# Mutating a helical minibinder against a CheW-like protein

The starting design was a 63-residue minibinder with two helices, modelled against a CheW-like domain-containing protein from Endozoicomonas. Its first helix lay across the target's strands and made most of the contacts, while the second added several polar ones.

Target sequence: MAGSSEQAESGSLKSRLIPMQQKPLLLPASCIADVVDYSRPSGGNMENRWYLGEIEWRGQTIPLISFERINGGRFADFSATARIAVMHSVTGNEQLPFYGIVIQGIPQEMEVLAGDIRPMPETESTTGAAETSRVIVREIPAAIPDLSQLEQKLVELEGQY

Starting binder: VSKEIERAYRELKAELSFMLLIAYGIRAEKGPGYPEAARRYESLREELRRLDAAWERIKEAAQ

In silico complex, binder last:
């Protein structure tokens, strides 16, 4: 039998609220491969300040990015709470299986139902450059990142090398 | 802009946003060998962009 469309669960989605310098990110837990302590990246790209360089993770070299800089905001100096979320690539590019995002602490786990997501008020609904939407999840304002855009920028940067 | 239209936009955006989260999760769990998940989240991503663009035009026309 050919694979059928995934039956939508009427229940919950295991998700994480990821602390950032501004609004937390909301993502399914499965998108995050690991959360590790911040380590100073090697390299970097002076022309693309959002690319922080590369780190070593589980024997691999992976790129590290600042979501805030891609999103059109400021990325302040690192804090003592800085961590790295190691992301699974969602676009499927073989040359980008993983990448890191600098985050500001330990993600909060939550089970999210459809009813837990409410629309953002009109006055606050304008998304950042790397966001698909802004929502309120259980009274917490959050942004849903545009993962395809983040990964496309990394692929385009690698094409420059 | 009428409150009914604004509410419909906000509710649809919230629904699409939750569907996008589901699609991200499926793609991450299934990996690159399950291209239907990638097509699904790209379709939802594009739908959200079109919805926002339409909303901006509605707001401009109401001025």
């Amino acid at each position: 039998m050919a694979g059928s469309s995934e039956q939508a669960e009427s229940g919950s989605l295991k998700s994480r609220l990821i602390p950032m310098q501004q609004k937390p990110l909301l993502l399914p837990a499965s998108c995050i491969a690991d959360v590790v302590d911040y380590s100073r990246p090697s390299g970097g790209n002076m022309e693309n300040r959002w690319y922080l360089g590369e780190i070593e993770w589980r024997g691999q070299t992976i790129p590290l990015i600042s979501f805030e800089r891609i999103n059109g905001g400021r990325f302040a100096d690192f804090s003592a709470t800085a961590r790295i979320a190691v992301m699974h690539s969602v676009t499927g590019n073989e040359q980008l299986p993983f990448y890191g995002i600098v985050i500001q602490g330990i993600p909060q786990e939550m089970e999210v139902l459809a009813g837990d997501i409410r629309p953002m008020p009109e006055t606050e609904s304008t998304t950042g450059a790397a966001e698909t939407s802004r929502v309120i999840v259980r009274e917490i304002p959050a942004a849903i990142p545009d993962l395809s855009q983040l990964e496309q920028k990394l692929v385009e940067l690698e094409g420059q090398y | 802009v009428s409150k009914e239209i604004e509410r419909a936009y906000r509710e649809l955006k919230a629904e699409l946003s939750f569907m996008l989260l589901i699609a991200y999760g499926i793609r991450a769990e299934k990996g690159p060998g399950y291209p239907e998940a990638a097509r699904r989240y790209e379709s939802l991503r594009e739908e959200l962009r079109r919805l926002d663009a339409a909303w901006e035009r509605i707001k401009e026309a109401a001025q």

In the first helix, binder F18 rested against target V112, L113, A114 and I117, and binder L21 against target L26, L27, P28 and I144. Binder Y24 hydrogen-bonded to the backbone of target P145 and L147. From the second helix, binder R45 formed a salt bridge with target D146.

None of these binders was made or tested, so every structure and binding effect is a prediction. Each step mutated the running best, initially the starting design, and was compared with it. Mutations always refer to the binder.

## Step 1: R27M

As a result of R27M, predicted affinity increased. In the first helix, arginine had lain against target V90 and hydrogen-bonded to its backbone, whereas methionine kept only the nonpolar contact.

Binder K30 gained a bond to the backbone of target S89, and binder Y34 to that of V90 and T91. Binder Y41 left V90, and binder L20 left target T132. Methionine, flexible and uncharged, may have suited the valine while freeing the loop's backbone for other partners. This variant became the running best.

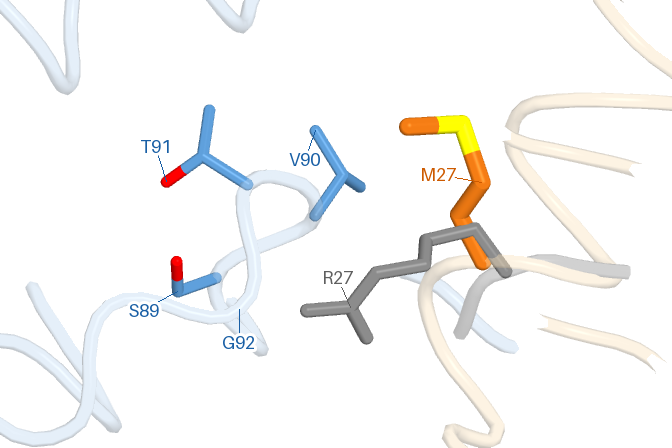
R27M beside target S89, V90, T91 and G92, with the old side chain gray, the new one orange and target residues blue. Only one of the repeated predictions is pictured each time, with dashes for its possible hydrogen bonds; a bond that most other predictions lack is treated as absent in the text.

## Step 2: A14M+Y24V+E29I

For A14M+Y24V+E29I, the predicted call was little change in binding. M14 added target R118 to alanine's contacts with I117 and P119, and I29, like the glutamate, only grazed target S30. V24 kept target P28 and V90 and reached C31, but lost L27, L147 and tyrosine's backbone bonds.

Binder Y41 picked up backbone bonds to target L147 and S148, perhaps compensating. The running best stayed.

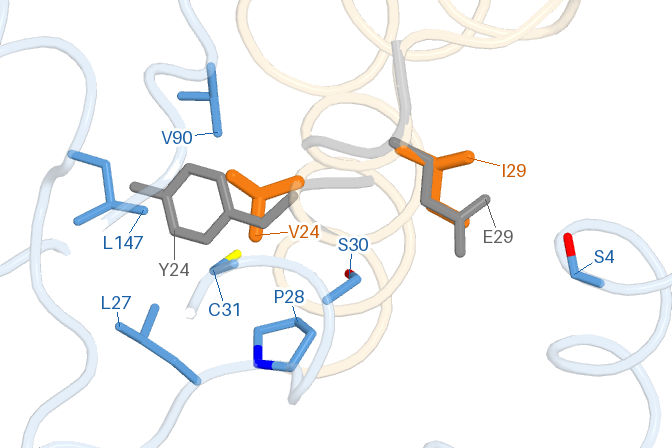
Y24V and E29I near target L27, P28, S30, C31, V90 and L147.

## Step 3: R10Q+L20F+I22V

R10Q+L20F+I22V was predicted to be strongly unfavorable. Locally it looked harmless: Q10 stayed against target P119 and bonded to the M120 backbone, F20 pressed on target T132 and I144 where leucine had only brushed them, and position 22 remained marginal.

However, binder K30 and Y34 lost bonds to the target's S89–G92 loop, which may have outweighed those gains. No single mutation could be blamed, and none was kept.

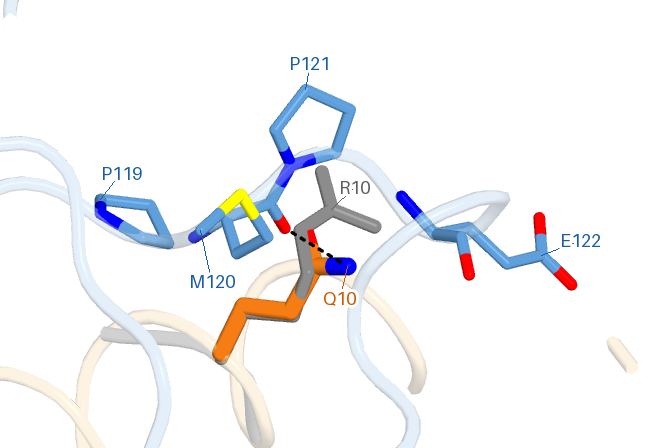
R10Q beside target P119, M120, P121 and E122.

## Step 4: E11A

In the E11A variant, predicted recognition of the target was far poorer than in the running best. This first-helix glutamate had only skimmed target P119, and alanine made no lasting contact. Distant binder Y34 lost backbone bonds to target V90 and G92, but the local contacts did not explain so large an effect. E11 was retained.

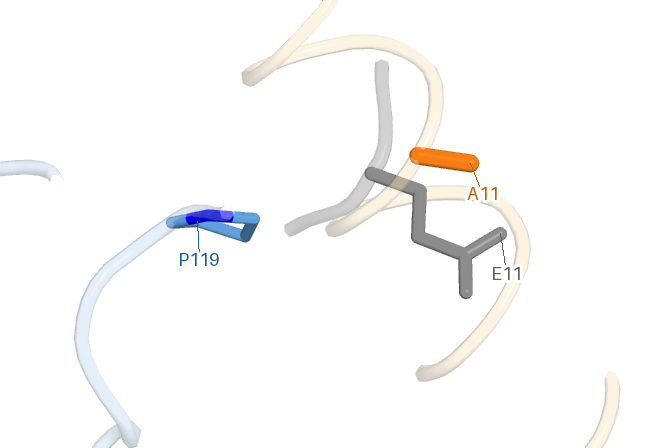
E11A near target P119.

## Step 5: R10Y+K13S+Y34M

With R10Y+K13S+Y34M, predicted affinity decreased. Y10 kept arginine's contact with target P119, but the short S13 gave up lysine's contact with target S133, and binder A14 left P119.

In the second helix, M34 lacked tyrosine's hydroxyl and lost its bonds to the backbone of target V90, T91 and G92. That was a plausible cause, though not an isolated one. The variant was dropped.

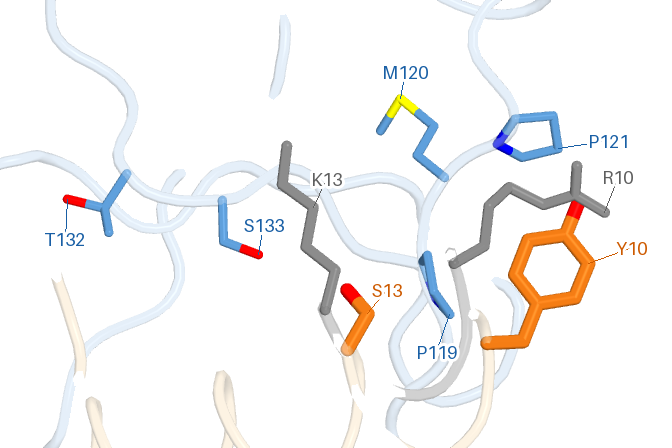
R10Y and K13S near target P119, M120, P121, T132 and S133.

## Step 6: R10E

The prediction for R10E was reduced binding. Glutamate sat against target P119 as arginine had, and binder L21 gained target L27. The mutation reversed a charge near the acidic target E122, but the contacts offered no clear explanation. The running best was unchanged.

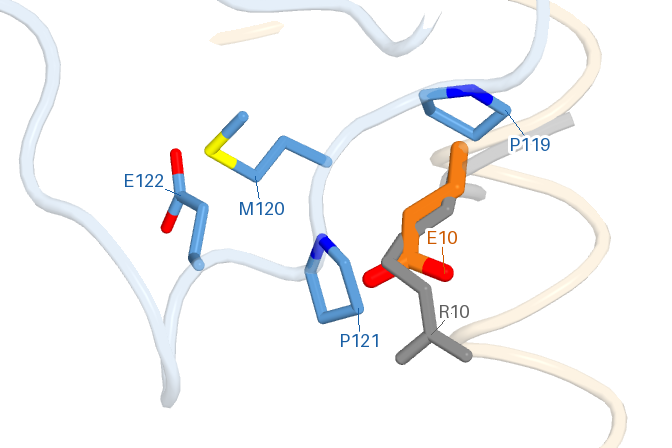
R10E beside target P119, M120, P121 and E122.

## Step 7: R45A

Against this target, R45A was computed to be very unfavorable. Arginine had reached from the second helix to form a salt bridge with target D146 and a hydrogen bond with S148. Alanine reached neither, and binder K30 and Y34 also lost loop bonds, although binder P32 met target G92.

A long, basic side chain probably helped hold this helix against the acidic, polar patch. R45 stayed.

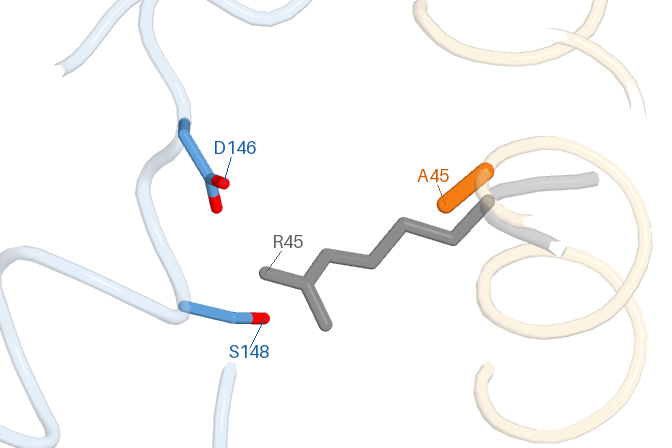
R45A near target D146 and S148.

## Step 8: Y24F+M27F+E29G

Modelled recognition by Y24F+M27F+E29G fell far below that of the running best, and the binder moved on the target. F24 left tyrosine's site around target P28 and L147 for A114 and I117. F27 lost methionine's contact with target V90, and G29 lay loosely near P119 instead of S30.

Binder G25, A28 and K30 lost contacts too. The missing tyrosine hydroxyl seemed an incomplete explanation, since V24 had also lacked it. The variant was discarded.

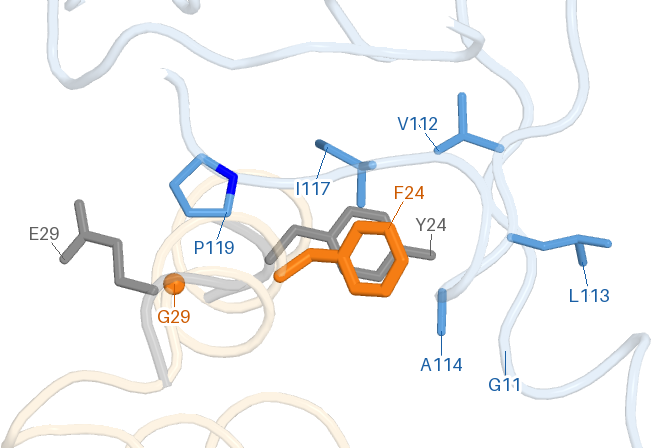
Y24F and E29G with target V112, L113, A114, I117 and P119, the old binder laid onto the new pose.

## Step 9: S17R+Y24F+Y41R

After S17R+Y24F+Y41R, expected affinity decreased sharply. The mutations removed the hydroxyls of side chains that had bonded to target S133, the P145 and L147 backbone, and S148, respectively. The variant could not be placed reliably, so its new contacts were unknown, and it was not kept.

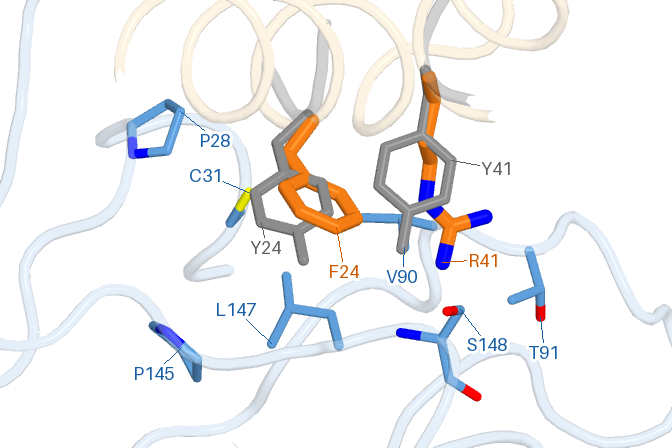
Y24F and Y41R near target P28, V90, P145, L147 and S148, the variant laid onto the earlier design's pose.

## Step 10: Y41D

For Y41D, the predicted call was much weaker binding. Aspartate preserved this second-helix position's hydrogen bond to target S148 but lost the ring's close contact with it. Binder Y24 left target L27, and binder K30 and Y34 lost loop bonds.

A short, negatively charged side chain may have been poorly suited to the neighborhood of target D146. Y41 remained.

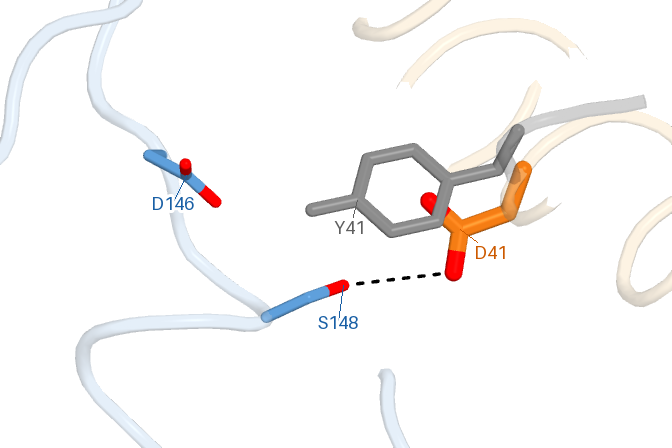
Y41D near target D146 and S148.

## Step 11: R10E+S17L+R45K

R10E+S17L+R45K came out as favorable in the prediction. In the first helix, L17 exchanged serine's hydrogen bond to target S133 for close contact with S133 and I144. E10 stayed against target P119, and K45 kept the bond to target S148 without the D146 salt bridge. Binder K13 moved from target S133 to P119, and binder F18 gained target S12 but lost I117.

Because R10E alone had fared worse, leucine covering the nonpolar I144 was an attractive explanation, though S17L was never tried alone. All three mutations were carried into the new running best.

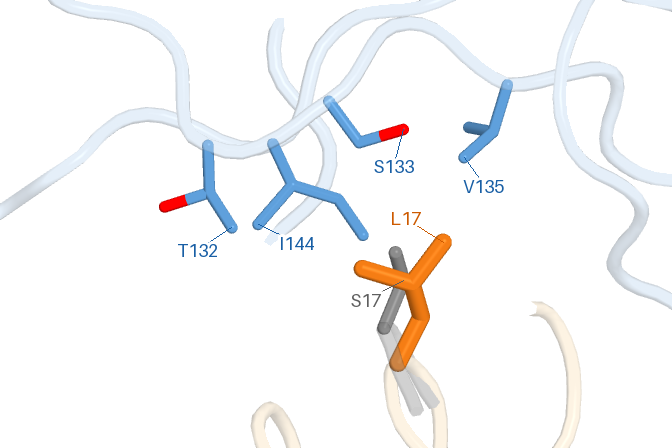
S17L beside target T132, S133, V135 and I144.

## Step 12: E29R+Y41L+K59A

In the E29R+Y41L+K59A variant, predicted recognition roughly equalled that of the running best. R29 kept the contact with target S30 and added a bond to Q7. L41 lost tyrosine's bond to target S148, and A59 lost lysine's salt bridge with target E122, though binder E56 no longer sat near that like charge.

Neither lost interaction appeared essential in this combination. The running best stood.

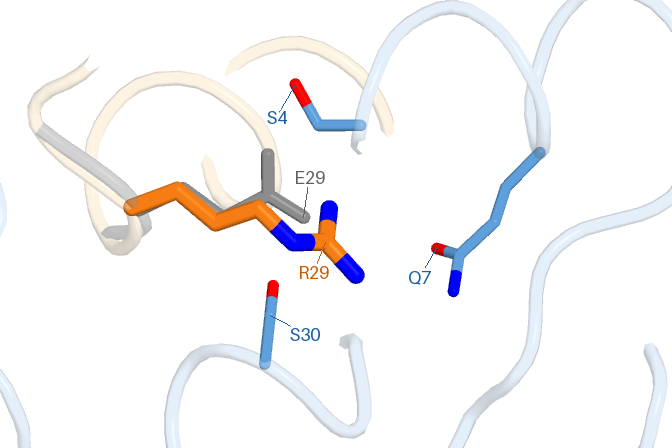
E29R near target S4, Q7 and S30.

## Step 13: L17M+I22A+E29A

As a result of L17M+I22A+E29A, modelled affinity decreased. M17 kept target S133 but traded I144 for R118, P119 and V135. A22 remained marginal, A29 lost target S30, and binder F18 lost target S12.

Branched leucine may have fitted I144 better, although the other mutations could have contributed. None was adopted.

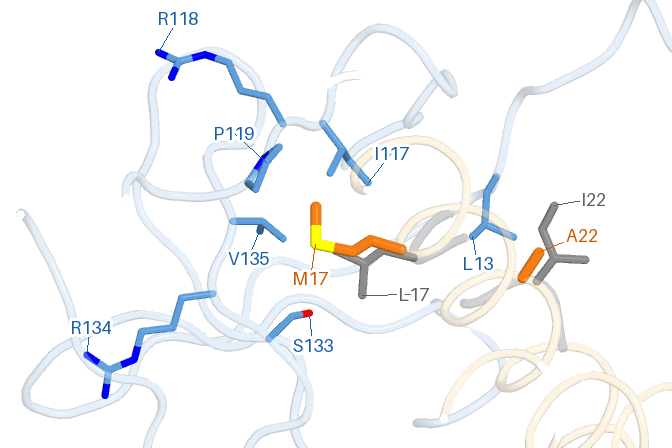
L17M and I22A near target L13, R118, P119, S133 and V135.

## Step 14: F18M+L20M+K59Q

The predicted call on F18M+L20M+K59Q was essentially unchanged binding. Phenylalanine had spanned target G11–L13 and V112–A114, whereas M18 held only V112 and A114. M20 settled against target T132, which leucine had merely brushed. Q59 lost the salt bridge with target E122, and binder E56 again lost its proximity to that residue.

A long nonpolar side chain at 18 thus seemed adequate in this setting. The running best was retained.

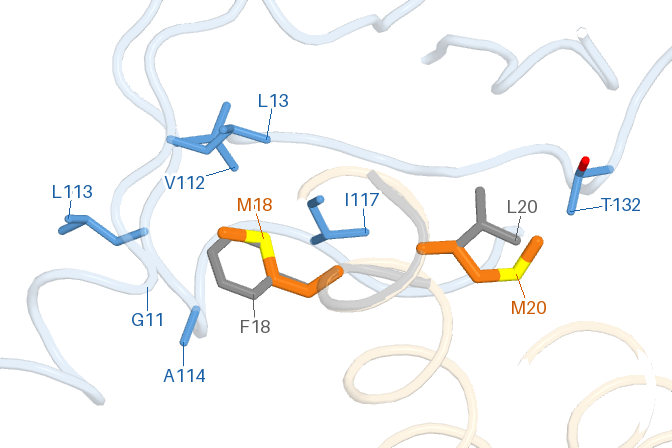
F18M and L20M near target G11, L13, V112, A114 and T132.

## Step 15: F18V+A23E+R40I

F18V+A23E+R40I was expected to be unfavorable. V18 only skimmed the surface that phenylalanine had covered, and binder K30 and Y34 lost loop bonds. Positions 23 and 40 had no persistent target contact before or after.

Valine was probably too short, although indirect effects of the other mutations remained possible. The variant was set aside.

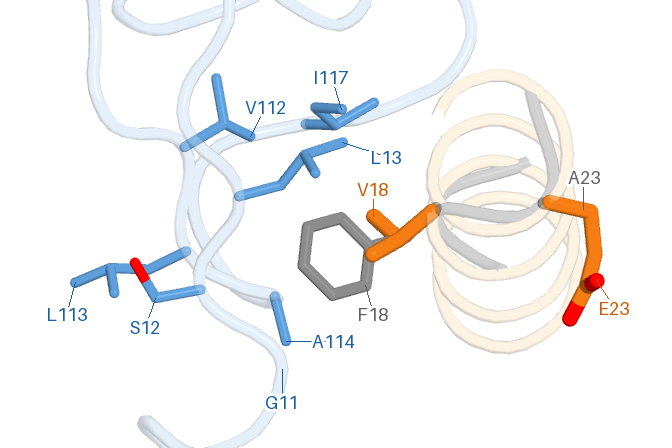
F18V and A23E with target G11, S12, L13, V112, A114 and I117.

## Step 16: L17S+G25A+Y34D

In the L17S+G25A+Y34D variant, computed recognition was much poorer than in the running best. S17 regained the bond to target S133 but lost I144. A25 touched target P28 in place of glycine's backbone bond to S30. D34 lost tyrosine's bonds to the target loop, and binder K30 lost S89.

Aspartate was likely too short to reach the loop, and alanine's methyl may have crowded a close approach, but the effects could not be separated. These mutations were not kept.

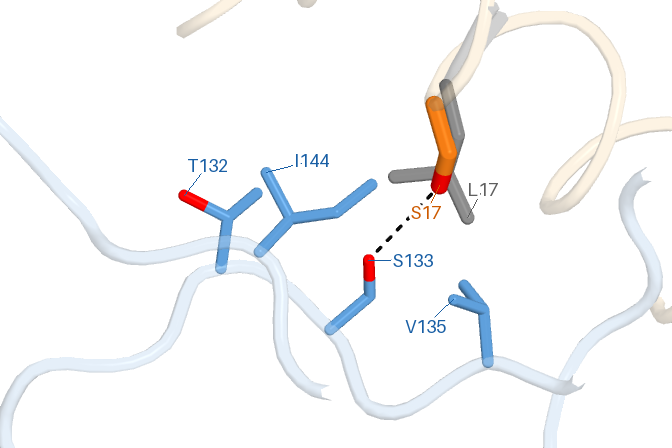
L17S beside target T132, S133, V135 and I144.

## The overall best and what this target wants

The best design came from step 11 and carried R10E+S17L+R27M+R45K. It was predicted to bind far better than the start, with a confidently modelled interface.

Final binder: VSKEIERAYEELKAELLFMLLIAYGIMAEKGPGYPEAARRYESLKEELRRLDAAWERIKEAAQ

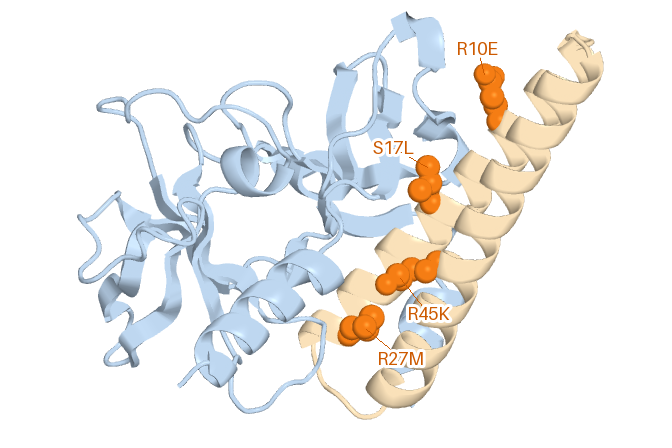
The whole final complex, target pale blue and binder pale orange, with side chains that differ from the start as orange spheres.

The predictions favored a nonpolar face on the binder's first helix: leucine at 17 against target I144, phenylalanine or methionine at 18 against V112 and A114, and methionine at 27 against V90. Binder L21, never mutated, covered target L26, P28 and I144. Binder Y24 and G25 added hydrogen bonds, although valine at 24 was tolerated in one combination.

Around this face, the predictions favored binder K30 and Y34 bonding to the backbone of the target's S89–G92 loop, since every variant that lost bonds there fared worse. Near target D146 and S148, they favored a long basic residue at binder position 45 and tyrosine, or possibly leucine, at 41. The salt bridge from binder K59 appeared dispensable.

The predictions argued against E11A, Y41D and R45A individually, and against R10E on its own, despite its place in the final design. With less certainty, because other mutations came along, they also disfavored valine at binder position 18, phenylalanine at 24 and replacing Y34.